Engineer: The target is a DUF2007 domain-containing protein from Cytophagales, possibly a single domain of it: MENWIKIFEDASPVRAEIVKGVLESHGIGAVILDRKESAYKIHGYCEVMVQKENSSIATKIIQDEVTF

The starting binder is an antibody Fv, numbered sequentially along each chain: VH: EVQLVQSGAEVKKPGESLKISCKGSGYTSLAFLIGWVRQMPGKGLEWMGMIVIITSFARYSPSFQGQVTISADKSITTAYLQWSSLKASDTAMYYCARIDLKDNGVRWDPWGQGTLVTVSS VL: DIVMTQTPLSSPVTLGQPASISCRSSQSLVNDNGNNRLSWLQQRPGQPPRLLIYKGSDRFSGVPDRFSGSGAGTDFTLKISRVEAEDVGVYYCMQSNVDEATFGGGTKVEIK

The predicted pose of the binder on its target:
Amino acid sequence: MENWIKIFEDASPVRAEIVKGVLESHGIGAVILDRKESAYKIHGYCEVMVQKENSSIATKIIQDEVTF
Amino acid sequence: EVQLVQSGAEVKKPGESLKISCKGSGYTSLAFLIGWVRQMPGKGLEWMGMIVIITSFARYSPSFQGQVTISADKSITTAYLQWSSLKASDTAMYYCARIDLKDNGVRWDPWGQGTLVTVSS
Amino acid sequence: DIVMTQTPLSSPVTLGQPASISCRSSQSLVNDNGNNRLSWLQQRPGQPPRLLIYKGSDRFSGVPDRFSGSGAGTDFTLKISRVEAEDVGVYYCMQSNVDEATFGGGTKVEIK
Repeated sequence: MENWIKIFEDASPVRAEIVKGVLESHGIGAVILDRKESAYKIHGYCEVMVQKENSSIATKIIQDEVTF
Repeated sequence: EVQLVQSGAEVKKPGESLKISCKGSGYTSLAFLIGWVRQMPGKGLEWMGMIVIITSFARYSPSFQGQVTISADKSITTAYLQWSSLKASDTAMYYCARIDLKDNGVRWDPWGQGTLVTVSS
Repeated sequence: DIVMTQTPLSSPVTLGQPASISCRSSQSLVNDNGNNRLSWLQQRPGQPPRLLIYKGSDRFSGVPDRFSGSGAGTDFTLKISRVEAEDVGVYYCMQSNVDEATFGGGTKVEIK
């Protein structure tokens, strides 16, 4: 995970899955990290991670194709 | 033109299994959801659940959680609704609809023609 | 859970006269972008539902301009300025996003 960066986070697992699926349809590998609770957040949330080299492209794809 | 075509009417007995389908055509992208809606005879519309076609990730209304299974086959752009054991109270019209991601899931269009399921002894 | 309440249950209308349907939600339907996640559907007798209005007031493609949606937050209204014979059916409000959806109970519009 050294070269992986968070490009999206949301409390909704559905929204995270949508983001991952859209990215994968463009050939961009994505991984969801399910963070139930953390020391600095008391509510569960999901993070969508991509390789750093794809960060700019992934961000634009999400902006263009998905509205939350 | 995007269209949703549902499988034909079904007549079943209590305890039987059933899988009905909602096949899409005319799509330029797989980045959308399919919602499933029940309408009991003479009653209103009830949301059952929805599925992200590209990932097969499904979400269920609390009233239907554990009662049905929603699935998808993205290679043929088809969503499914299935029961492992039908009850007479499952007698209803079942609709699918496409849910647009670009409108925050607000825009439901098109709708399928409906599948009538009749469950009687 | 969001509860959607429609009134009236039935709206008999003289042909050519206006109809007005109210929808109230138990929670605000305003999303983070300021849009209302509220739609209106029409279901003619024997037909599937059809989208009329989304985002509270946006008319869907091919929907006649005699249909208009208004309201924000928790209170929404669908108006038909001059009811035509083809407008007979049941109208539903619906709140939705990518996570969930809830329908109102429906309002039957009929010609008297």

How does it sit?

Analyst: All structures and binding effects here are model predictions, not experimental findings. The heavy-chain CDR-H2 loop lies along a target helix from Val14 to Ser25, while CDR-H3 hydrogen-bonds to the target's tail around Thr67. The light chain meets the target's terminal Phe68, and light-chain Asp99 forms a salt bridge with target Arg15.

Engineer: The first round makes heavy-chain Thr55 to Lys, Phe57 to Asn and Asn104 to Arg. What happens?

Analyst: The threonine grazes target Glu17 and Gly21, the phenylalanine covers Val14 and Glu17, and the asparagine meets Thr67 and Phe68. The variant is predicted to bind much worse. No reliable pose emerges, so contacts cannot explain the loss.

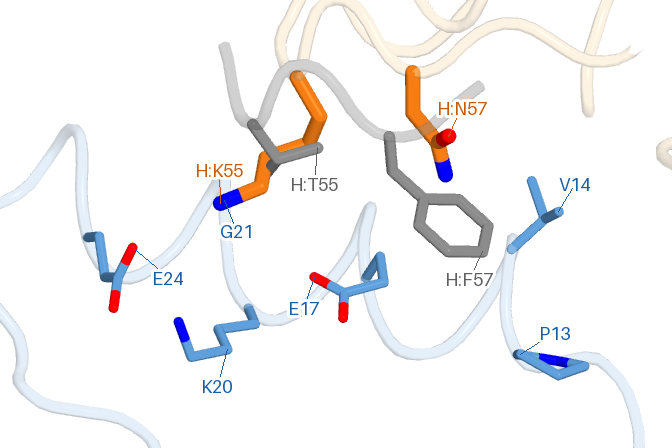
Heavy-chain Thr55 to Lys and Phe57 to Asn, with old side chains gray, new ones orange, and target residues including Val14, Glu17 and Gly21 blue. Throughout, dashed lines are the polar contacts of just the one model drawn; the text follows the consensus of the predictions, so the two can differ.

Engineer: What about heavy-chain Ala31 to Phe and Phe57 to Ile, with light-chain Asn97 to Tyr?

Analyst: The alanine rests against target Val22 and the phenylalanine against Val14 and Glu17, while the asparagine has no stable partner. Predicted binding is again much worse. The complex cannot be placed with confidence, leaving the cause open.

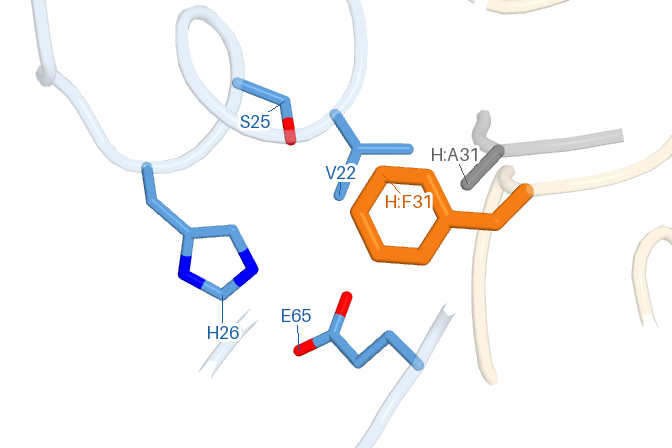
Heavy-chain Ala31 to Phe near target Val22, Ser25, His26 and Glu65.

Engineer: And heavy-chain Leu30 to Thr, Ile54 to Tyr and Arg59 to Val?

Analyst: The leucine makes no lasting contact, the isoleucine touches target Gly21 and Ser25, and the arginine leans on Val14. This design is predicted to bind better and becomes the template for further substitutions. The threonine hydrogen-bonds to target Ser25, His26 and Glu65, the tyrosine lies against Glu24 and Ser25, and the valine keeps Val14. A small hydroxyl-bearing residue plausibly suits that polar patch, though the three substitutions share the credit.

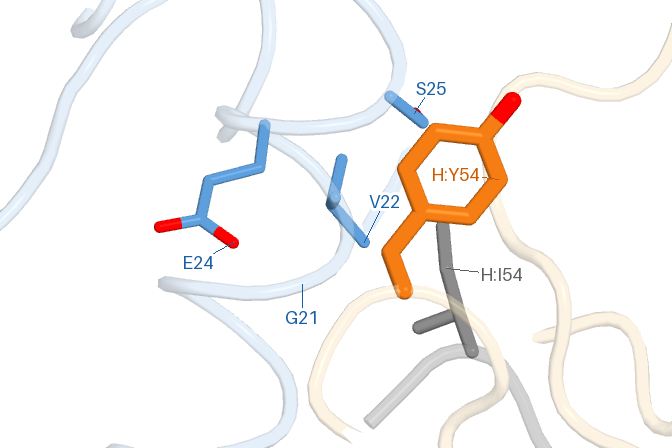
Heavy-chain Ile54 to Tyr beside target Gly21, Glu24 and Ser25.

Engineer: Next come heavy-chain Phe57 to Arg and Leu101 to His, with light-chain Val98 to Ile.

Analyst: The phenylalanine covers target Val14 and Glu17, the leucine touches Ile18 and Val66 and pairs backbones with Thr67, and the valine meets Ile18 and Phe68. The combination is predicted to bind worse. The isoleucine keeps both partners, but the arginine loses target Val14, and the histidine trades Val66 and Thr67 for Phe68 and the Glu65 backbone. Polar side chains may suit these nonpolar surfaces poorly.

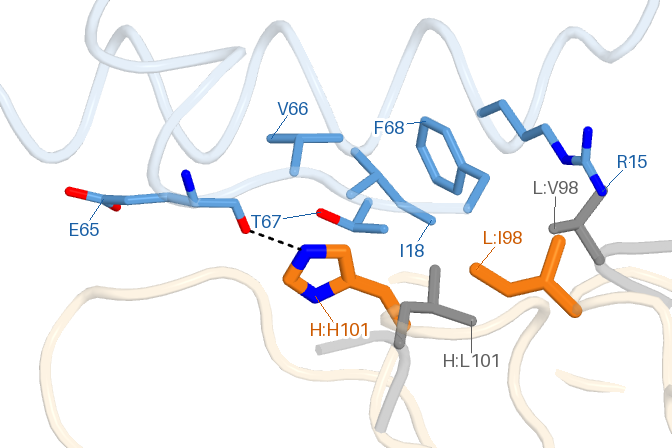
Heavy-chain Leu101 to His and light-chain Val98 to Ile near target Ile18 and Phe68, with the old binder overlaid on the new pose.

Engineer: How about heavy-chain Val106 to Ile, with light-chain Asp32 to Ser and Val98 to Ala?

Analyst: Of these, only light-chain Val98 has steady partners, target Ile18 and Phe68. Binding is predicted to be better, and all three enter the template. The alanine keeps target Phe68, the isoleucine brushes Thr67, and the serine has no consistent contact. Hydrogen bonds appear elsewhere, to target Ser25, Thr67 and Phe68, while one to Glu65 goes, so the gain may come from the loops settling differently.

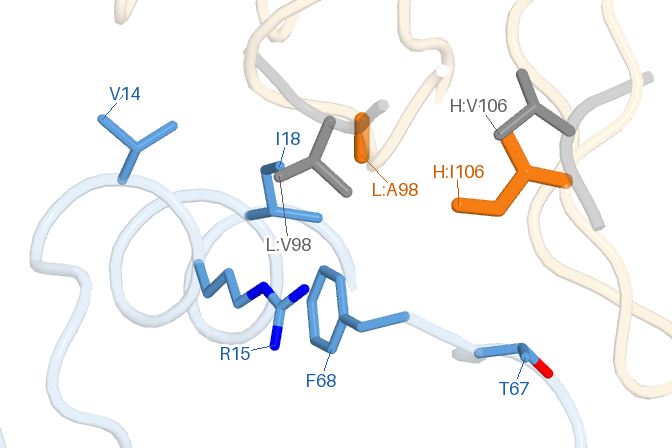
Light-chain Val98 to Ala and heavy-chain Val106 to Ile around target Ile18, Thr67 and Phe68.

Engineer: What follows from heavy-chain Val52 to Leu, Tyr54 to Ala and Leu101 to Glu?

Analyst: The valine sits on target Ile18, the tyrosine on Ser25, and the leucine against Val66 and Thr67. The prediction is much worse binding. The new leucine meets target Gly21 instead of Ile18, the alanine hardly reaches the helix, and the glutamate keeps the backbone pairing with Thr67 but loses Val66. Weaker packing at several sites is a likely cause.

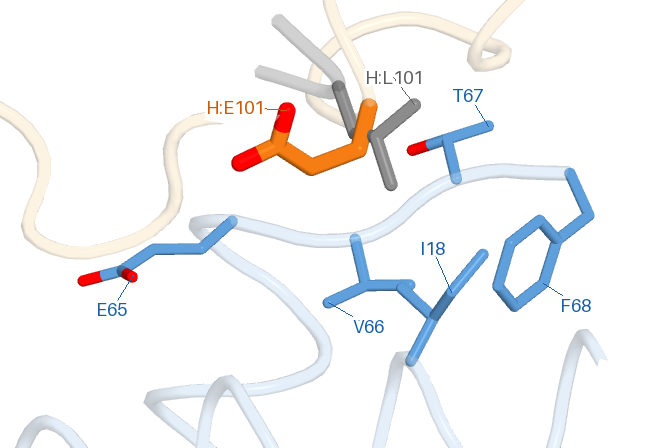
Heavy-chain Leu101 to Glu among target Ile18, Glu65, Val66 and Thr67.

Engineer: And heavy-chain Tyr54 to Leu alone?

Analyst: The ring rests on target Ser25, and replacing it is predicted to make binding much worse. Leucine settles on target Gly21 and Val22, while heavy-chain Ala31 loses its hold on Val22 and Ser25. Tyrosine, with its longer reach and polar tip, may suit this end of the helix and keep the neighboring loop seated.

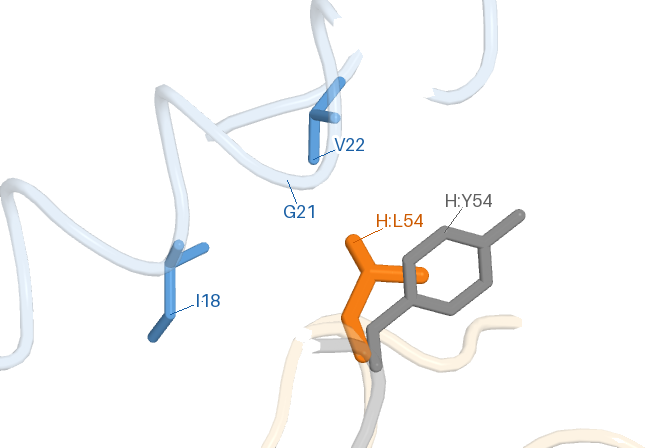
Heavy-chain Tyr54 to Leu near target Ile18, Gly21 and Val22, with the old binder overlaid on the new pose.

Engineer: This round pairs heavy-chain Asn104 to Gly with light-chain Arg37 to Gln.

Analyst: The asparagine's backbone hydrogen-bonds to target Thr67, and the arginine sits near another positive charge, target Arg15. The pair is predicted to bind better and joins the template. Glycine preserves the backbone bond, while glutamine touches target Phe68 and hydrogen-bonds to its backbone. Relief of charge repulsion is plausible, although neither substitution is tried alone.

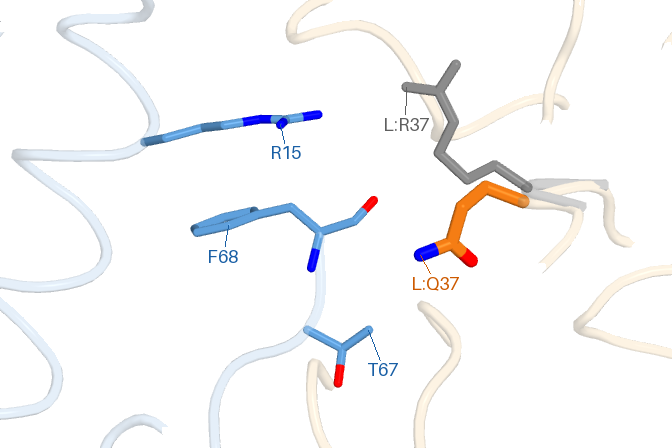
Light-chain Arg37 to Gln beside target Arg15, Thr67 and Phe68.

Engineer: What of heavy-chain Ser29 to Tyr and Thr55 to Lys, plus light-chain Ser96 to Val?

Analyst: The heavy-chain serine skims target His26, the threonine skims Gly21 and Glu24, and the light-chain serine has no regular partner. This variant is predicted to bind much worse, with no dependable pose to explain why. Both rounds so far with heavy-chain Lys55 end this way, which makes it suspect without isolating it.

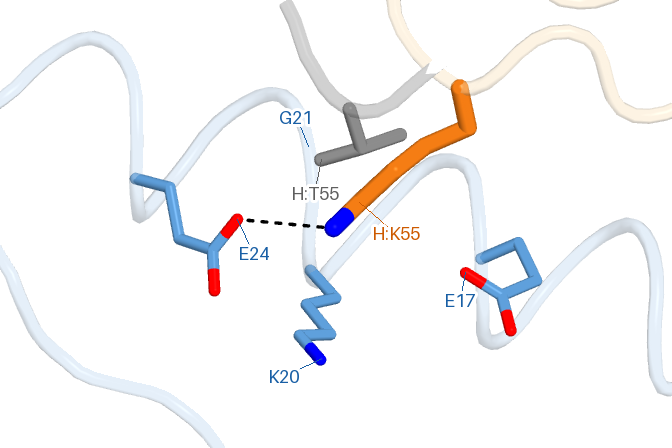
Heavy-chain Thr55 to Lys near target Glu17, Lys20, Gly21 and Glu24.

Engineer: And heavy-chain Leu33 to Ile, Thr55 to Ile and Phe57 to Leu?

Analyst: The leucine presses on target Ile18, the threonine grazes Gly21 and Glu24, and the phenylalanine spans Val14 and Glu17. Much worse binding is predicted. Heavy-chain Leu57 keeps only target Val14, and heavy-chain Ile55 takes over Glu17. Target Ile18 is left scarcely touching heavy-chain Ile33 and loses heavy-chain Met50, so poorer burial of this hydrophobic spot may contribute.

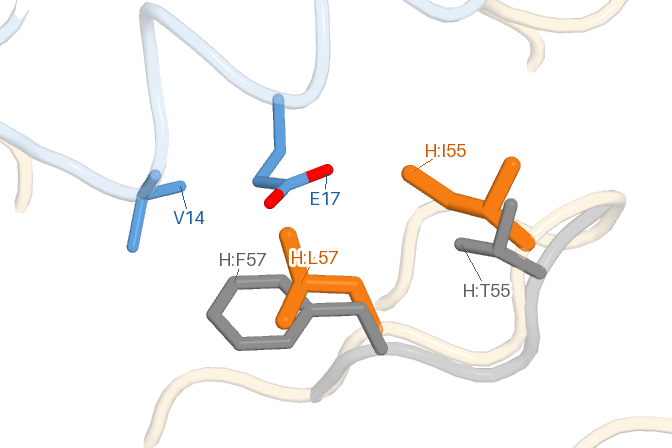
Heavy-chain Phe57 to Leu and Thr55 to Ile at target Val14 and Glu17, with the old binder overlaid on the new pose.

Engineer: What does heavy-chain Phe57 to Met do by itself?

Analyst: The ring lies across target Val14 and Glu17, and the methionine version is predicted to bind worse. It touches the same residues, so the contacts do not explain the difference. A flexible chain may cover them less well than a rigid, flat ring.

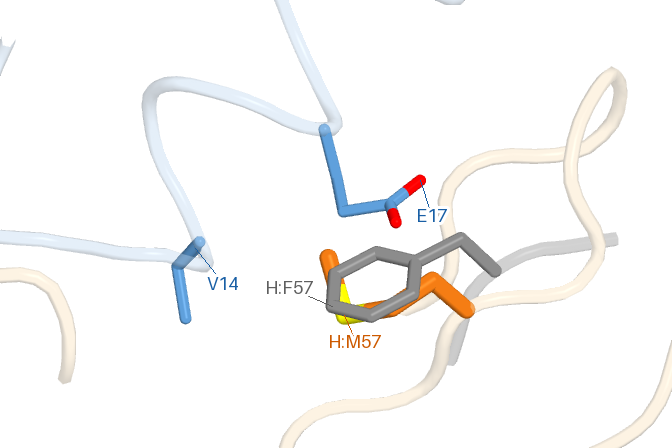
Heavy-chain Phe57 to Met against target Val14 and Glu17.

Engineer: And heavy-chain Phe57 to Val?

Analyst: It replaces the same ring over target Val14 and Glu17, and predicted binding is worse here too. Valine keeps only target Glu17, probably being too short to span both. Hydrophobicity alone seems insufficient here.

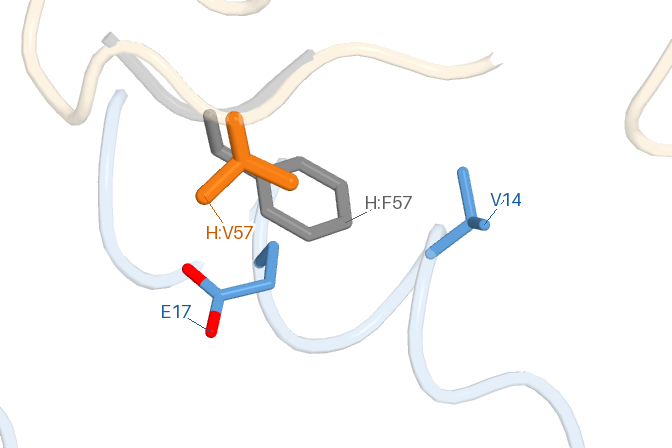
Heavy-chain Phe57 to Val beside target Val14 and Glu17.

Engineer: How does light-chain Asn31 to Tyr fare?

Analyst: The asparagine touches only target Phe68. With tyrosine the design is predicted to bind better, and it becomes the template. The ring lies against target Asp10, Arg15 and Phe68, with a hydrogen bond to Asp10. Light-chain Asn33 and Asn35 gain bonds to the backbone of target Phe68, though some bonds to Thr67 and Arg15 go. Tyrosine probably helps by bridging the tail and the neighboring surface.

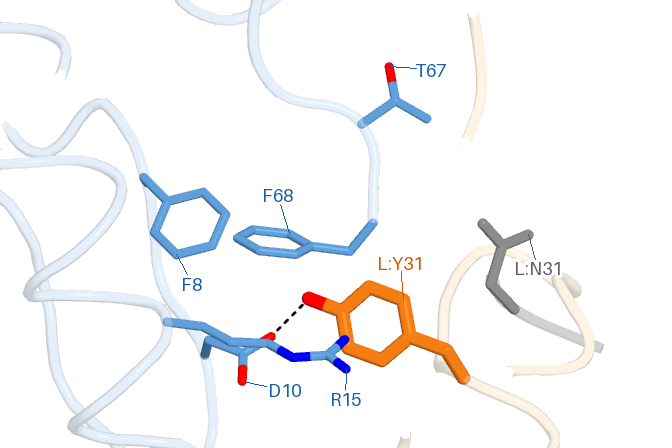
Light-chain Asn31 to Tyr among target Asp10, Arg15 and Phe68.

Engineer: On the other chain, what about heavy-chain Ala31 to Lys?

Analyst: The alanine's methyl group sits against target Val22. The substitution is predicted to make binding much worse. Lysine finds no stable partner, and light-chain contacts with target Asp10, Arg15 and Phe68 are disturbed. A long, charged side chain probably cannot use this small nonpolar site.

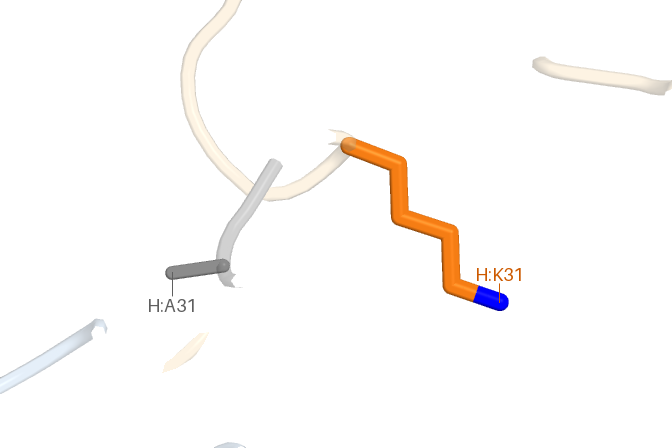
Heavy-chain Ala31 to Lys, with the old binder overlaid on the new pose and no target residue near enough to draw.

Engineer: Now take heavy-chain Tyr54 to Leu, Leu101 to Lys and Gly105 to Thr.

Analyst: The tyrosine covers target Glu24 and Ser25, the leucine contacts Val66, Thr67 and Phe68, and the glycine just brushes the tail. This set is predicted to bind much worse. The lysine and threonine both pair backbones with target Thr67, but contacts with Val66 and Glu24 go, and heavy-chain Met50 and Val52 leave target Ile18. Heavy-chain Leu54, harmful alone in an earlier template, probably contributes.

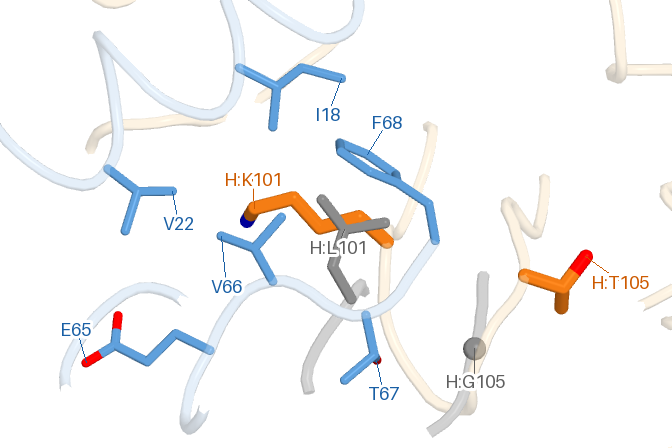
Heavy-chain Leu101 to Lys and Gly105 to Thr near target Ile18, Val66, Thr67 and Phe68.

Engineer: What about heavy-chain Tyr54 to Ile and Gly104 to Asn, with light-chain Tyr31 to Asn?

Analyst: All three restore starting residues. The heavy-chain tyrosine meets target Glu24 and Ser25, the glycine grazes Thr67, and the light-chain tyrosine spans Asp10, Arg15 and Phe68. The reversal is predicted to bind worse. Both asparagines hydrogen-bond to the tail, but the light-chain one misses target Asp10 and Arg15, and the isoleucine touches only Gly21. The rings' broader coverage seems to matter.

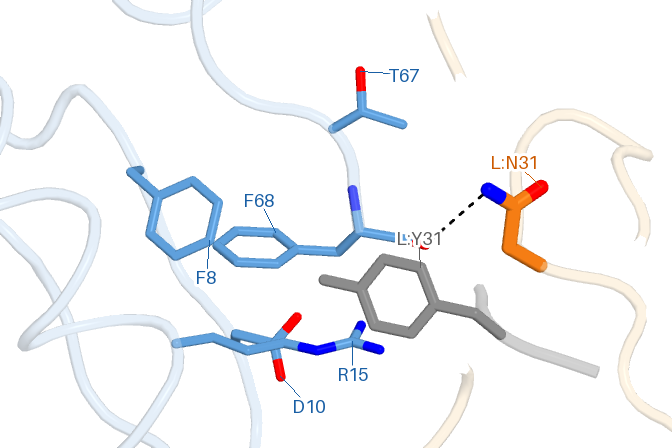
Light-chain Tyr31 to Asn near target Asp10, Arg15 and Phe68.

Engineer: And heavy-chain Leu33 to Ile and Val59 to Leu, with light-chain Tyr31 to Arg?

Analyst: The leucine rests on target Ile18, the valine on Val14, and the tyrosine on Asp10, Arg15 and Phe68. Predicted binding is worse. The new leucine retains target Val14, but the isoleucine again hardly reaches Ile18. The arginine keeps target Phe68, loses Asp10 and brings positive charge near Arg15. Repulsion and looser packing may outweigh a regained salt bridge between light-chain Asp99 and target Arg15.

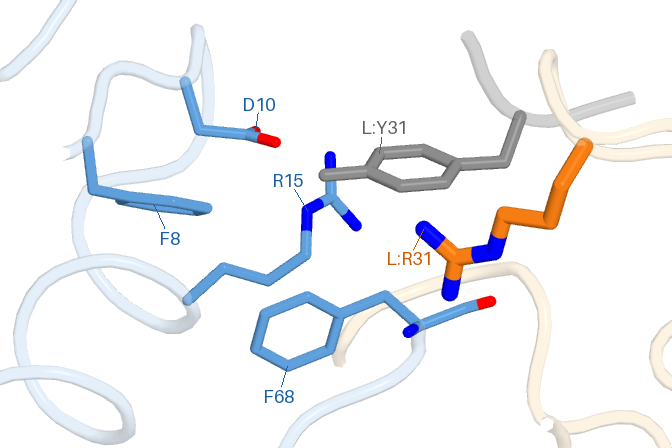
Light-chain Tyr31 to Arg beside target Asp10, Arg15 and Phe68.

Engineer: Which design is best overall?

Analyst: The template that gains light-chain Tyr31: VH: EVQLVQSGAEVKKPGESLKISCKGSGYTSTAFLIGWVRQMPGKGLEWMGMIVIYTSFAVYSPSFQGQVTISADKSITTAYLQWSSLKASDTAMYYCARIDLKDGGIRWDPWGQGTLVTVSS VL: DIVMTQTPLSSPVTLGQPASISCRSSQSLVYSNGNNQLSWLQQRPGQPPRLLIYKGSDRFSGVPDRFSGSGAGTDFTLKISRVEAEDVGVYYCMQSNADEATFGGGTKVEIK

It also carries heavy-chain Thr30, Tyr54, Val59, Gly104 and Ile106, and light-chain Ser32, Gln37 and Ala98. It is predicted to bind much better than the start, with a confidently modelled interface.

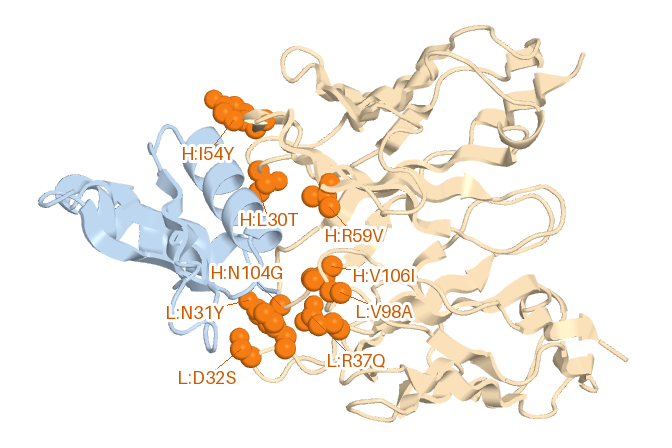
The final complex, with the target pale blue, the binder pale orange, and side chains that differ from the start as orange spheres.

Engineer: So what does this target want from a binder?

Analyst: Along the target helix, the predictions favor aromatic rings: heavy-chain Phe57 over target Val14 and Glu17, and heavy-chain Tyr54 over target Glu24 and Ser25. They also favor small heavy-chain Ala31 against target Val22, and light-chain Tyr31 linking target Asp10, Arg15 and Phe68. Single substitutions support all four choices.

With less direct support, they favor nonpolar cover of target Ile18 by heavy-chain Leu33, Met50 and Val52, and small, polar heavy-chain Thr30 beside target Glu65. At the tail, heavy-chain Leu101 supplies hydrophobic contact and a backbone pairing with target Thr67, while neutral light-chain amides hydrogen-bond to target Phe68 and nearby Arg15.

The predictions argue against replacing the interface rings with non-aromatic side chains or adding bulk at heavy-chain position 31. More tentatively, they disfavor charge at heavy-chain positions 55 and 101, and positive residues near target Arg15.